# Nanobody mutations at the surface of a Bacteroidota plasmid stabilization protein

Target, a plasmid stabilization protein from Bacteroidota: MALEIVWTKRAIAGFDNTIKYLEKNFTDKEVKRFVKQSTEFFELLKLYPEMLEKTEKQENVYRGPINKYTILTYRLVKKTNQIQLINIRSARRKPLKG

Starting nanobody: QVQLQESGGGSVQAGGSLKLSCAASGRPVSDFSVGWFRQAPGQDREFVATIFSDGTTNYADSVKGRFTISRDNAKNTGYLQMNSLKPEDTAVYYCAALVDESGTLTDYKLYWGQGTQVTVSS

In silico complex, binder last:
Amino acid sequence: MALEIVWTKRAIAGFDNTIKYLEKNFTDKEVKRFVKQSTEFFELLKLYPEMLEKTEKQENVYRGPINKYTILTYRLVKKTNQIQLINIRSARRKPLKG
Amino acid sequence: QVQLQESGGGSVQAGGSLKLSCAASGRPVSDFSVGWFRQAPGQDREFVATIFSDGTTNYADSVKGRFTISRDNAKNTGYLQMNSLKPEDTAVYYCAALVDESGTLTDYKLYWGQGTQVTVSS
Repeated sequence: MALEIVWTKRAIAGFDNTIKYLEKNFTDKEVKRFVKQSTEFFELLKLYPEMLEKTEKQENVYRGPINKYTILTYRLVKKTNQIQLINIRSARRKPLKG
Repeated sequence: QVQLQESGGGSVQAGGSLKLSCAASGRPVSDFSVGWFRQAPGQDREFVATIFSDGTTNYADSVKGRFTISRDNAKNTGYLQMNSLKPEDTAVYYCAALVDESGTLTDYKLYWGQGTQVTVSS
């Protein structure tokens, strides 16, 4: 069965906050690049859900960078074939020059 | 369309090093993710490492600290530097490209190279 990406409210908010920050401080190109790179990561994650590091405290929870700007935390739920995005937050406060 | 050709495989003794290359054509390598995967006989294809279009990298736990993925945009080529090789690293290594076919973030396709053999003897 194919894995499905499931967004929590916290992950949606984190993703949206990054977009708003980029819209306010940078150009449309940087917003588009962030969305493209994030989407690219999520597509690969559906194929290889264990590619980021497991957290020490919770089994089936993984955490790490999805691109140079952002850290993802997600849970893999094999029973329902879901990748639950728990949190998306900035790895850096300031994006690299585009 | 993207075409991928691996090179650099071969035989080495345990503890040795090899550098694999993945020459890409059809699109600039900076436009897509390049990954390395491997398959030992009788096993499923296993993730090794990826470099995303923004330069971010990820590694399987089994290769962290020993393998380094990189790319050279001018040569349109991805690389996998493999150090401290172990017999369990023996496999056919494949490069892969995850490409947004339409440019609209809705149509991703995974392209594979033909593979290069890496053999590590004790």

The site centers on a helical stretch of the target from Arg33 to Leu47, flanked by a loop carrying Tyr48, Met51, Leu52 and Glu53 and by a short strand, Pro65 to Asn67, that leads into Lys68. The nanobody meets it with all three CDR loops and part of its framework. Residues are numbered sequentially along each chain, not by an antibody scheme.

All structures and binding changes described here are computed predictions, not measurements. Each design adds mutations to the best binder so far, called the template, and is compared with it.

## The target helix around Glu40 and Leu47

The first design carries S53N in CDR2. Binder Ser53 hydrogen-bonds to target Glu40 through both its backbone and its side chain. Introducing S53N decreases the predicted affinity. The model cannot place this variant reliably, so its contacts are unknown, but the longer amide may be unable to reproduce the close fit of the serine.

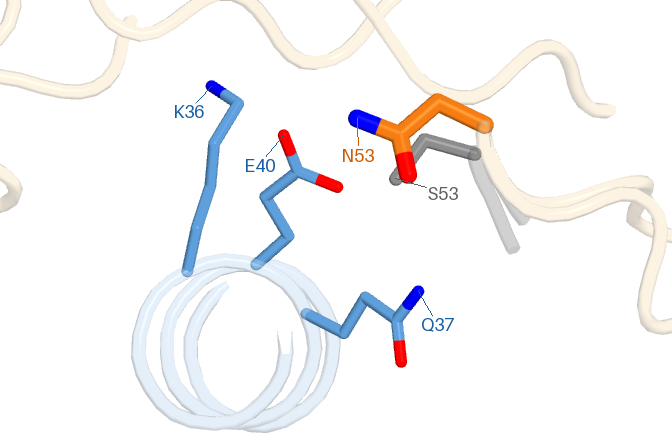
S53N beside target Lys36, Gln37 and Glu40, with the old side chain in gray, the new one in orange and target residues in blue. Only one of the repeated predictions is pictured each time, with dashes for its possible hydrogen bonds; the text follows the consensus of the predictions, so the two can differ.

F32P+L110R changes two peripheral binder residues: Phe32 in CDR1 grazes target Glu40, and Leu110 in CDR3 grazes target Leu47. The modelled complex seems more loosely bound, and its arrangement is again uncertain. Proline could distort CDR1, or arginine could be ill suited to a nonpolar neighbor; the two effects cannot be separated.

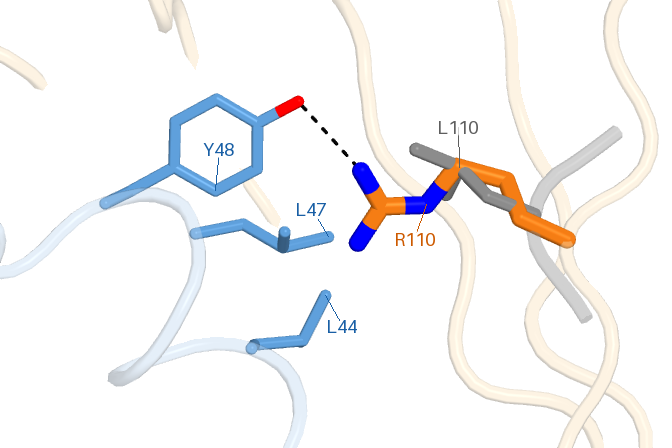
L110R near target Leu44, Leu47 and Tyr48.

## CDR2 and the target strand

T56F replaces a binder threonine that rests against target Asn67 and hydrogen-bonds to the backbone of Lys68. Predicted binding is far better than that of the template. Phe56 gives up the hydrogen bond but lies along target Pro65, Ile66 and Asn67. A broad ring probably buries enough of this strand to outweigh the lost polar contact. This design becomes the template.

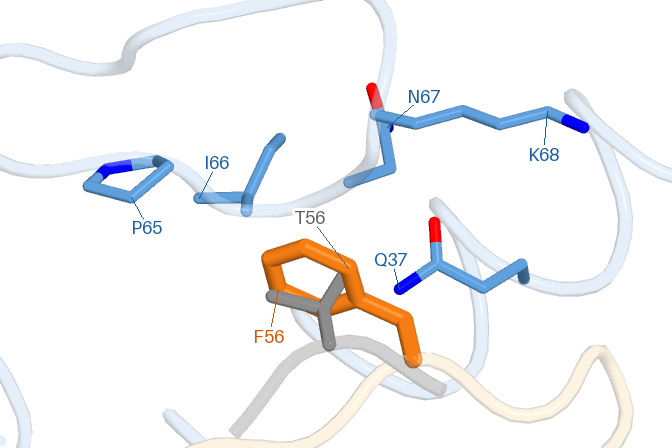
T56F with target Gln37 and the segment from Pro65 to Lys68.

## CDR3 and CDR2 along the helix

Y108F removes the hydroxyl from a CDR3 tyrosine that lies against target Thr39, Glu40 and Glu43. The mutation is predicted to help binding. Phe108 touches the same residues, while binder Leu98 loses contact with Glu43, so the contacts offer no clear explanation. The hydroxyl may have been costly to shield from water without a good partner. Y108F joins T56F in the template.

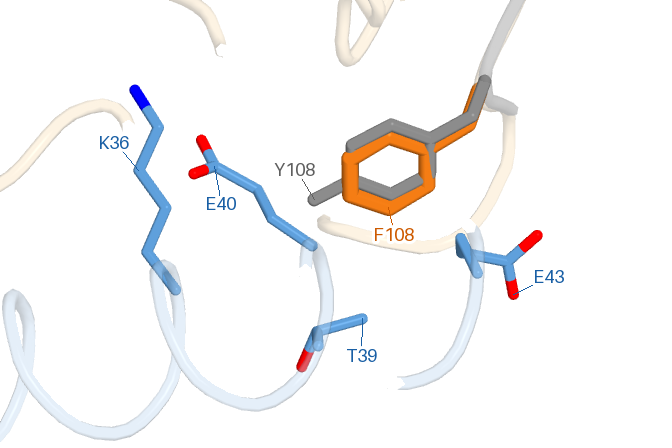
Y108F with target Lys36, Thr39, Glu40 and Glu43.

L110G removes the binder side chain that brushes target Leu47. Introducing it sharply decreases the predicted affinity, and the template is retained. Gly110 makes no consistent contact with the target. The loss of so slight a contact hardly accounts for the effect; glycine may also loosen CDR3 or deprive neighboring residues of support.

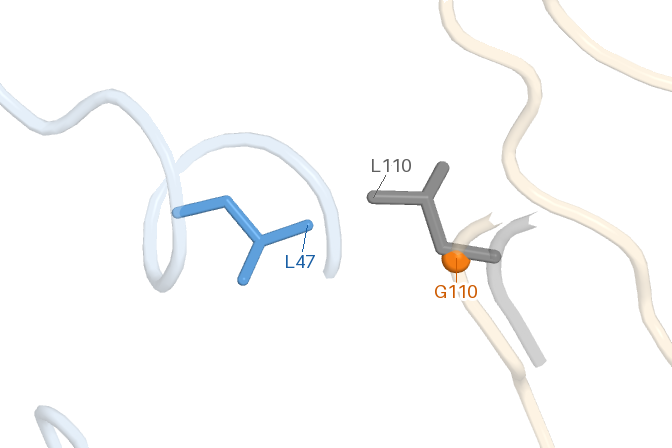
L110G opposite target Leu47.

F52Y adds a hydroxyl to the CDR2 ring that sits among target Gln37, Glu40, Phe41 and Leu44. The modelled complex seems about as tightly bound as before. Tyr52 keeps these contacts except for Leu44 and forms no new hydrogen bond, which suggests that the ring does the work. The template keeps phenylalanine.

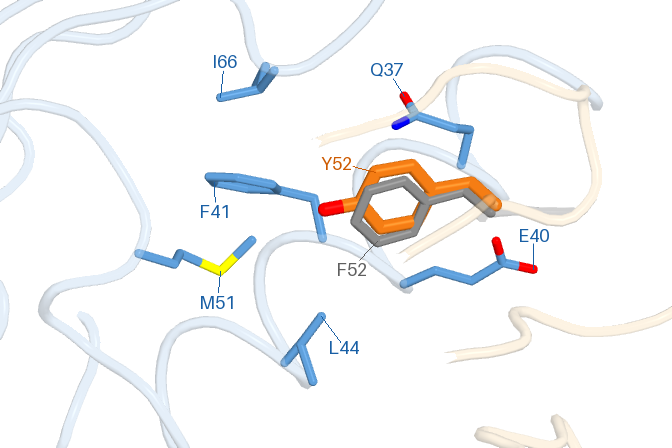
F52Y among target Gln37, Glu40, Phe41, Leu44, Met51 and Ile66.

L98V shortens a CDR3 side chain that presses against target Glu40 and Leu44. Predicted binding is far worse than the template's. Val98 only skims Glu40, Glu43 and Leu44, and binder Ser33 loses its hydrogen bond to Glu40, although binder Leu110 settles onto Leu47. Valine, which branches close to the backbone, probably lacks the reach to fill this central space. Leu98 stays.

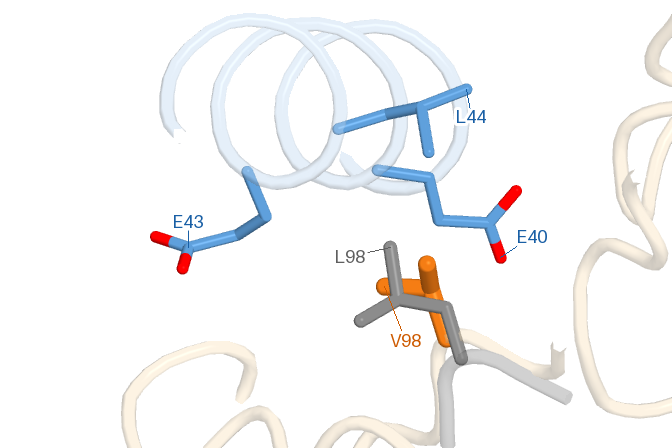
L98V facing target Glu40, Glu43 and Leu44.

## The patch around Phe41, Met51 and Leu52

N58R+F108W enlarges two binder residues: Asn58, which touches target Met51, and Phe108, which covers Thr39, Glu40 and Glu43. The pair is predicted neither to help nor to hurt appreciably, and is not kept. Arg58 reaches target Phe41 and Leu52 and hydrogen-bonds to the Met51 backbone, while Trp108 has the same partners as phenylalanine. Both side chains appear to fit, though opposing effects could be cancelling.

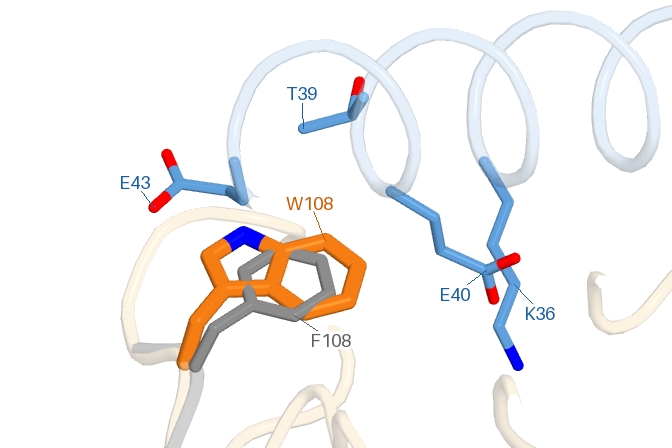
F108W with target Lys36, Thr39, Glu40 and Glu43.

N58F alone puts a ring in place of the binder asparagine that touches target Met51. It leaves the predicted affinity essentially unchanged. Phe58 meets target Phe41, Met51 and Leu52, and contacts shift elsewhere: binder Phe37 trades Tyr48 for Leu47, Leu98 gains Glu43, Leu110 gains Leu47, and Phe56 loses Pro65. The ring may cover this nonpolar patch at the expense of its neighbors' fit. The template is unchanged.

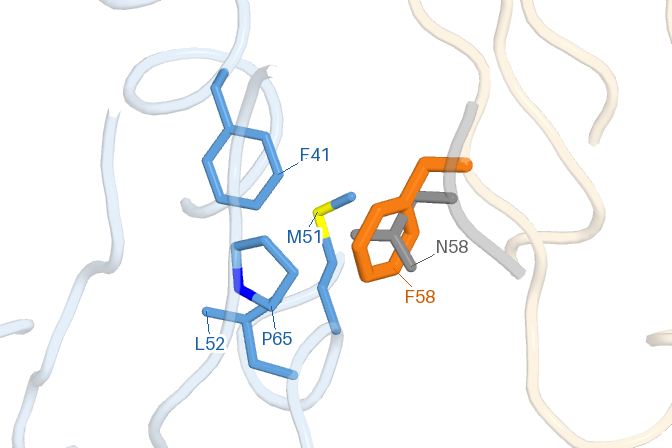
N58F with target Phe41, Met51, Leu52 and Pro65.

## Gln37, Glu40 and their surroundings

D54Y+L110M alters binder Asp54, which lies against target Arg33 and Gln37, and Leu110, at the edge of target Leu47. The modelled complex seems more loosely bound, and the pair is dropped. Tyr54 contacts Gln37, Glu40 and Asn67 and hydrogen-bonds to the Ile66 backbone, while Met110 rests on Leu47. Among several other shifts, binder Asp31 loses its backbone bond to Lys36, Phe52 leaves Gln37 and Leu98 leaves Glu40. These losses may outweigh the gains, but neither mutation can be singled out.

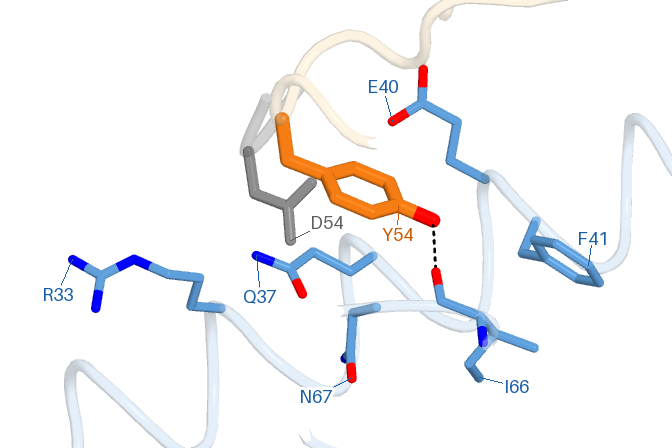
D54Y with target Arg33, Gln37, Glu40, Phe41, Ile66 and Asn67.

S33D changes a CDR1 serine that hydrogen-bonds to target Glu40. Predicted binding falls far below that of the template, which is retained. Asp33 sets a negative charge directly against Glu40. The backbone hydrogen bonds from binder Asp31 to Lys36 and from Ser53 to Glu40 disappear, as does the contact between Thr50 and Leu44. Repulsion between the carboxylates probably disturbs the surrounding interface.

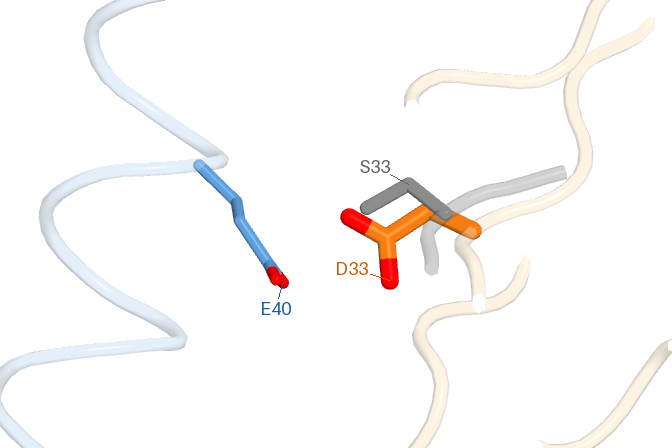
S33D beside target Glu40.

S33A+N58L replaces that same serine, bonded to target Glu40, together with the asparagine that touches target Met51. The pair is predicted to help binding and becomes part of the template. Ala33 makes only faint contact with Glu40, Leu58 nestles against target Phe41 and Leu52, and binder Phe52 loses Leu44. Leucine may suit the patch without the bulk of phenylalanine or arginine, but neither mutation is tested alone. The serine's hydrogen bond appears dispensable here, supporting charge as the problem with Asp33.

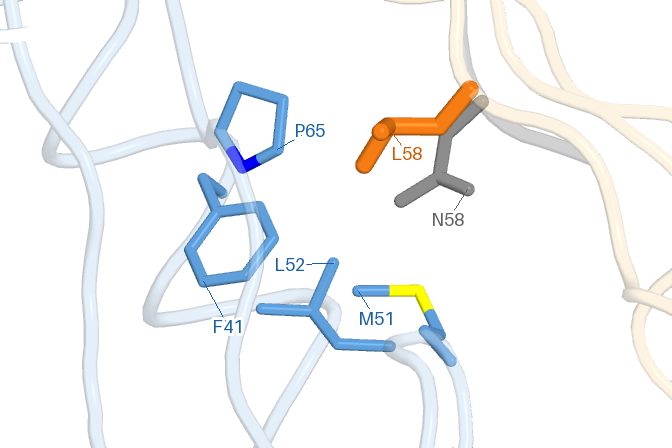
N58L with target Phe41, Met51, Leu52 and Pro65.

## Helix and strand contacts across the three loops

T50E+L105I changes binder Thr50, which touches target Leu44, and Leu105, which touches Val35 and Lys36. Introducing both decreases the predicted affinity, so neither is kept. Glu50 still meets Leu44, while Ile105 retains Lys36 but loses Val35. Burying a carboxylate against leucine is a plausible cost, although the lost Val35 contact could contribute.

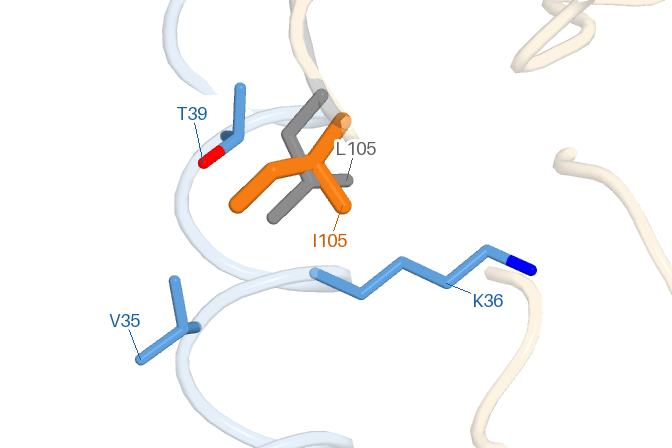
L105I with target Val35, Lys36 and Thr39.

F56W enlarges the binder ring that, in the current template, spans target Pro65 through Lys68. The modelled complex seems just about as tightly bound. Trp56 covers the same stretch and adds a hydrogen bond to the Ile66 backbone, while binder Phe52 regains Leu44 and Leu58 reaches Met51. These additions bring no clear benefit, perhaps because phenylalanine already covers the useful surface. Phe56 stays.

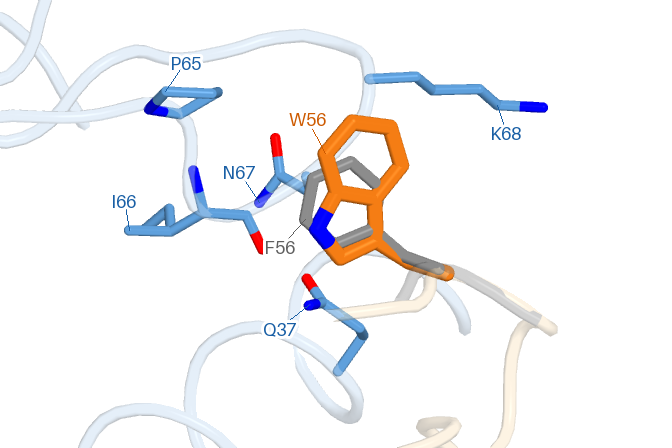
F56W with target Gln37 and the segment from Pro65 to Lys68.

D31Y+F32M alters adjacent CDR1 residues: Asp31, whose backbone hydrogen-bonds to target Lys36, and Phe32, which grazes Glu40. Predicted binding is about equal to the template's, and the pair is not adopted. Tyr31 keeps the backbone bond and Met32 remains marginal, while binder Ala33 closes on Glu40 and Phe52 on Leu44. A bond made by the main chain can survive a side-chain exchange, which probably explains the tolerance.

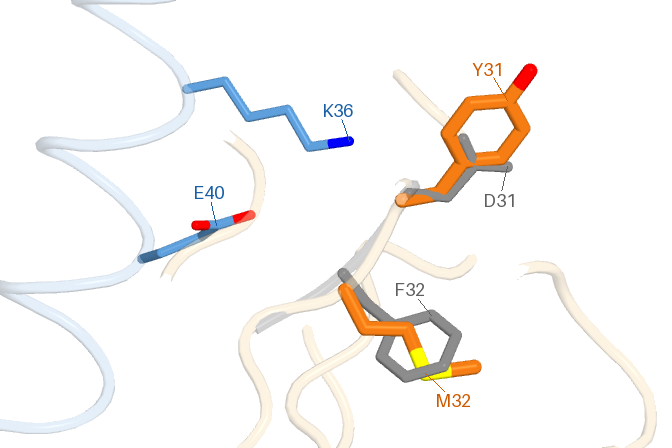
D31Y+F32M near target Lys36 and Glu40.

F56Y adds a hydroxyl to the binder ring lying along target Pro65 through Lys68. It is predicted neither to help nor to hurt noticeably, so the template stands. Tyr56 keeps Ile66, Asn67 and Lys68 but loses Pro65. The similar results for all three aromatic residues suggest that a flat ring matters more here than its polar groups.

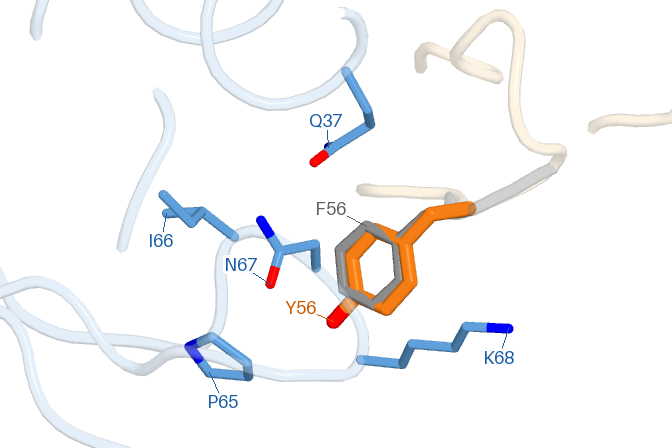
F56Y with target Gln37 and the segment from Pro65 to Lys68.

L105I+L110F changes two CDR3 leucines, one against target Val35 and Lys36 and the other just reaching Leu47. The combination leaves the predicted affinity about the same and is not kept. Ile105 now contacts Val35, Lys36 and Thr39, and Phe110 covers Leu44 and Leu47. Binder Phe37 and Phe52 also gain Leu44, and Ala33 gains Glu40. The tolerance of isoleucine here points toward T50E as the earlier liability, though Phe110 could be masking a cost.

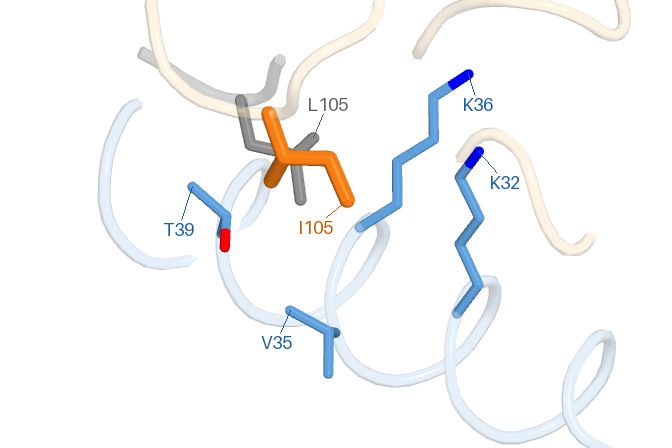
L105I with target Lys32, Val35, Lys36 and Thr39.

## The resulting complex

The best design carries S33A+T56F+N58L+Y108F. It is predicted to bind far better than the starting nanobody, and its interface is modelled with confidence.

Final nanobody: QVQLQESGGGSVQAGGSLKLSCAASGRPVSDFAVGWFRQAPGQDREFVATIFSDGFTLYADSVKGRFTISRDNAKNTGYLQMNSLKPEDTAVYYCAALVDESGTLTDFKLYWGQGTQVTVSS

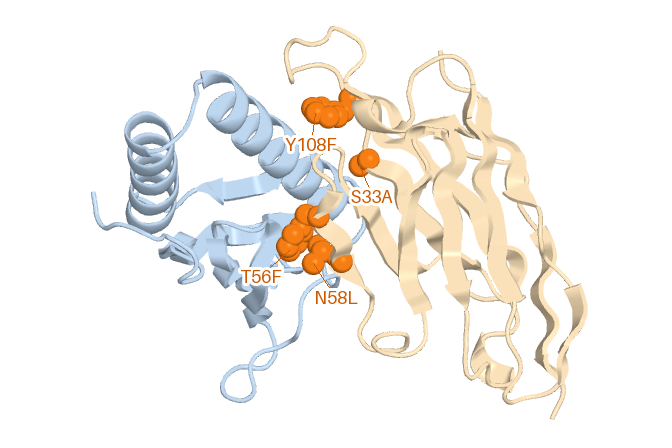
The whole final complex, with the target in pale blue, the binder in pale orange and side chains that differ from the start as orange spheres.

## What the target wants from a binder

The predictions favor nonpolar coverage of the target's helix and strand, with small, uncharged residues beside Glu40. The clearest gain comes from an aromatic residue at binder position 56, across target Pro65 to Lys68, where phenylalanine is sufficient. Along the helix, the favored binder residues are leucine at 98 against Glu40 and Leu44, phenylalanine or tyrosine at 52 against Phe41, and phenylalanine rather than tyrosine at 108 over Thr39 to Glu43. Position 110 appears to need a substantial nonpolar side chain despite its slight contact.

Binder Ser53 is best left to hydrogen-bond with target Glu40. Alanine at 33 is favored together with leucine at 58, which faces target Phe41 and Leu52. The modelled interface also includes framework contacts that were never varied: binder Phe37 on Tyr48, Phe47 on Met51, and a salt bridge from Lys64 to Glu53, with binder Asp61 placing a like charge near that glutamate.

The predictions argue against an acid at binder position 33, asparagine at 53, valine at 98 and glycine at 110. With less certainty, since each comes from a paired change, they disfavor glutamate at 50, tyrosine at 54, proline at 32 and arginine at 110. Extra contacts alone are a poor guide, as several designs add them with no predicted gain.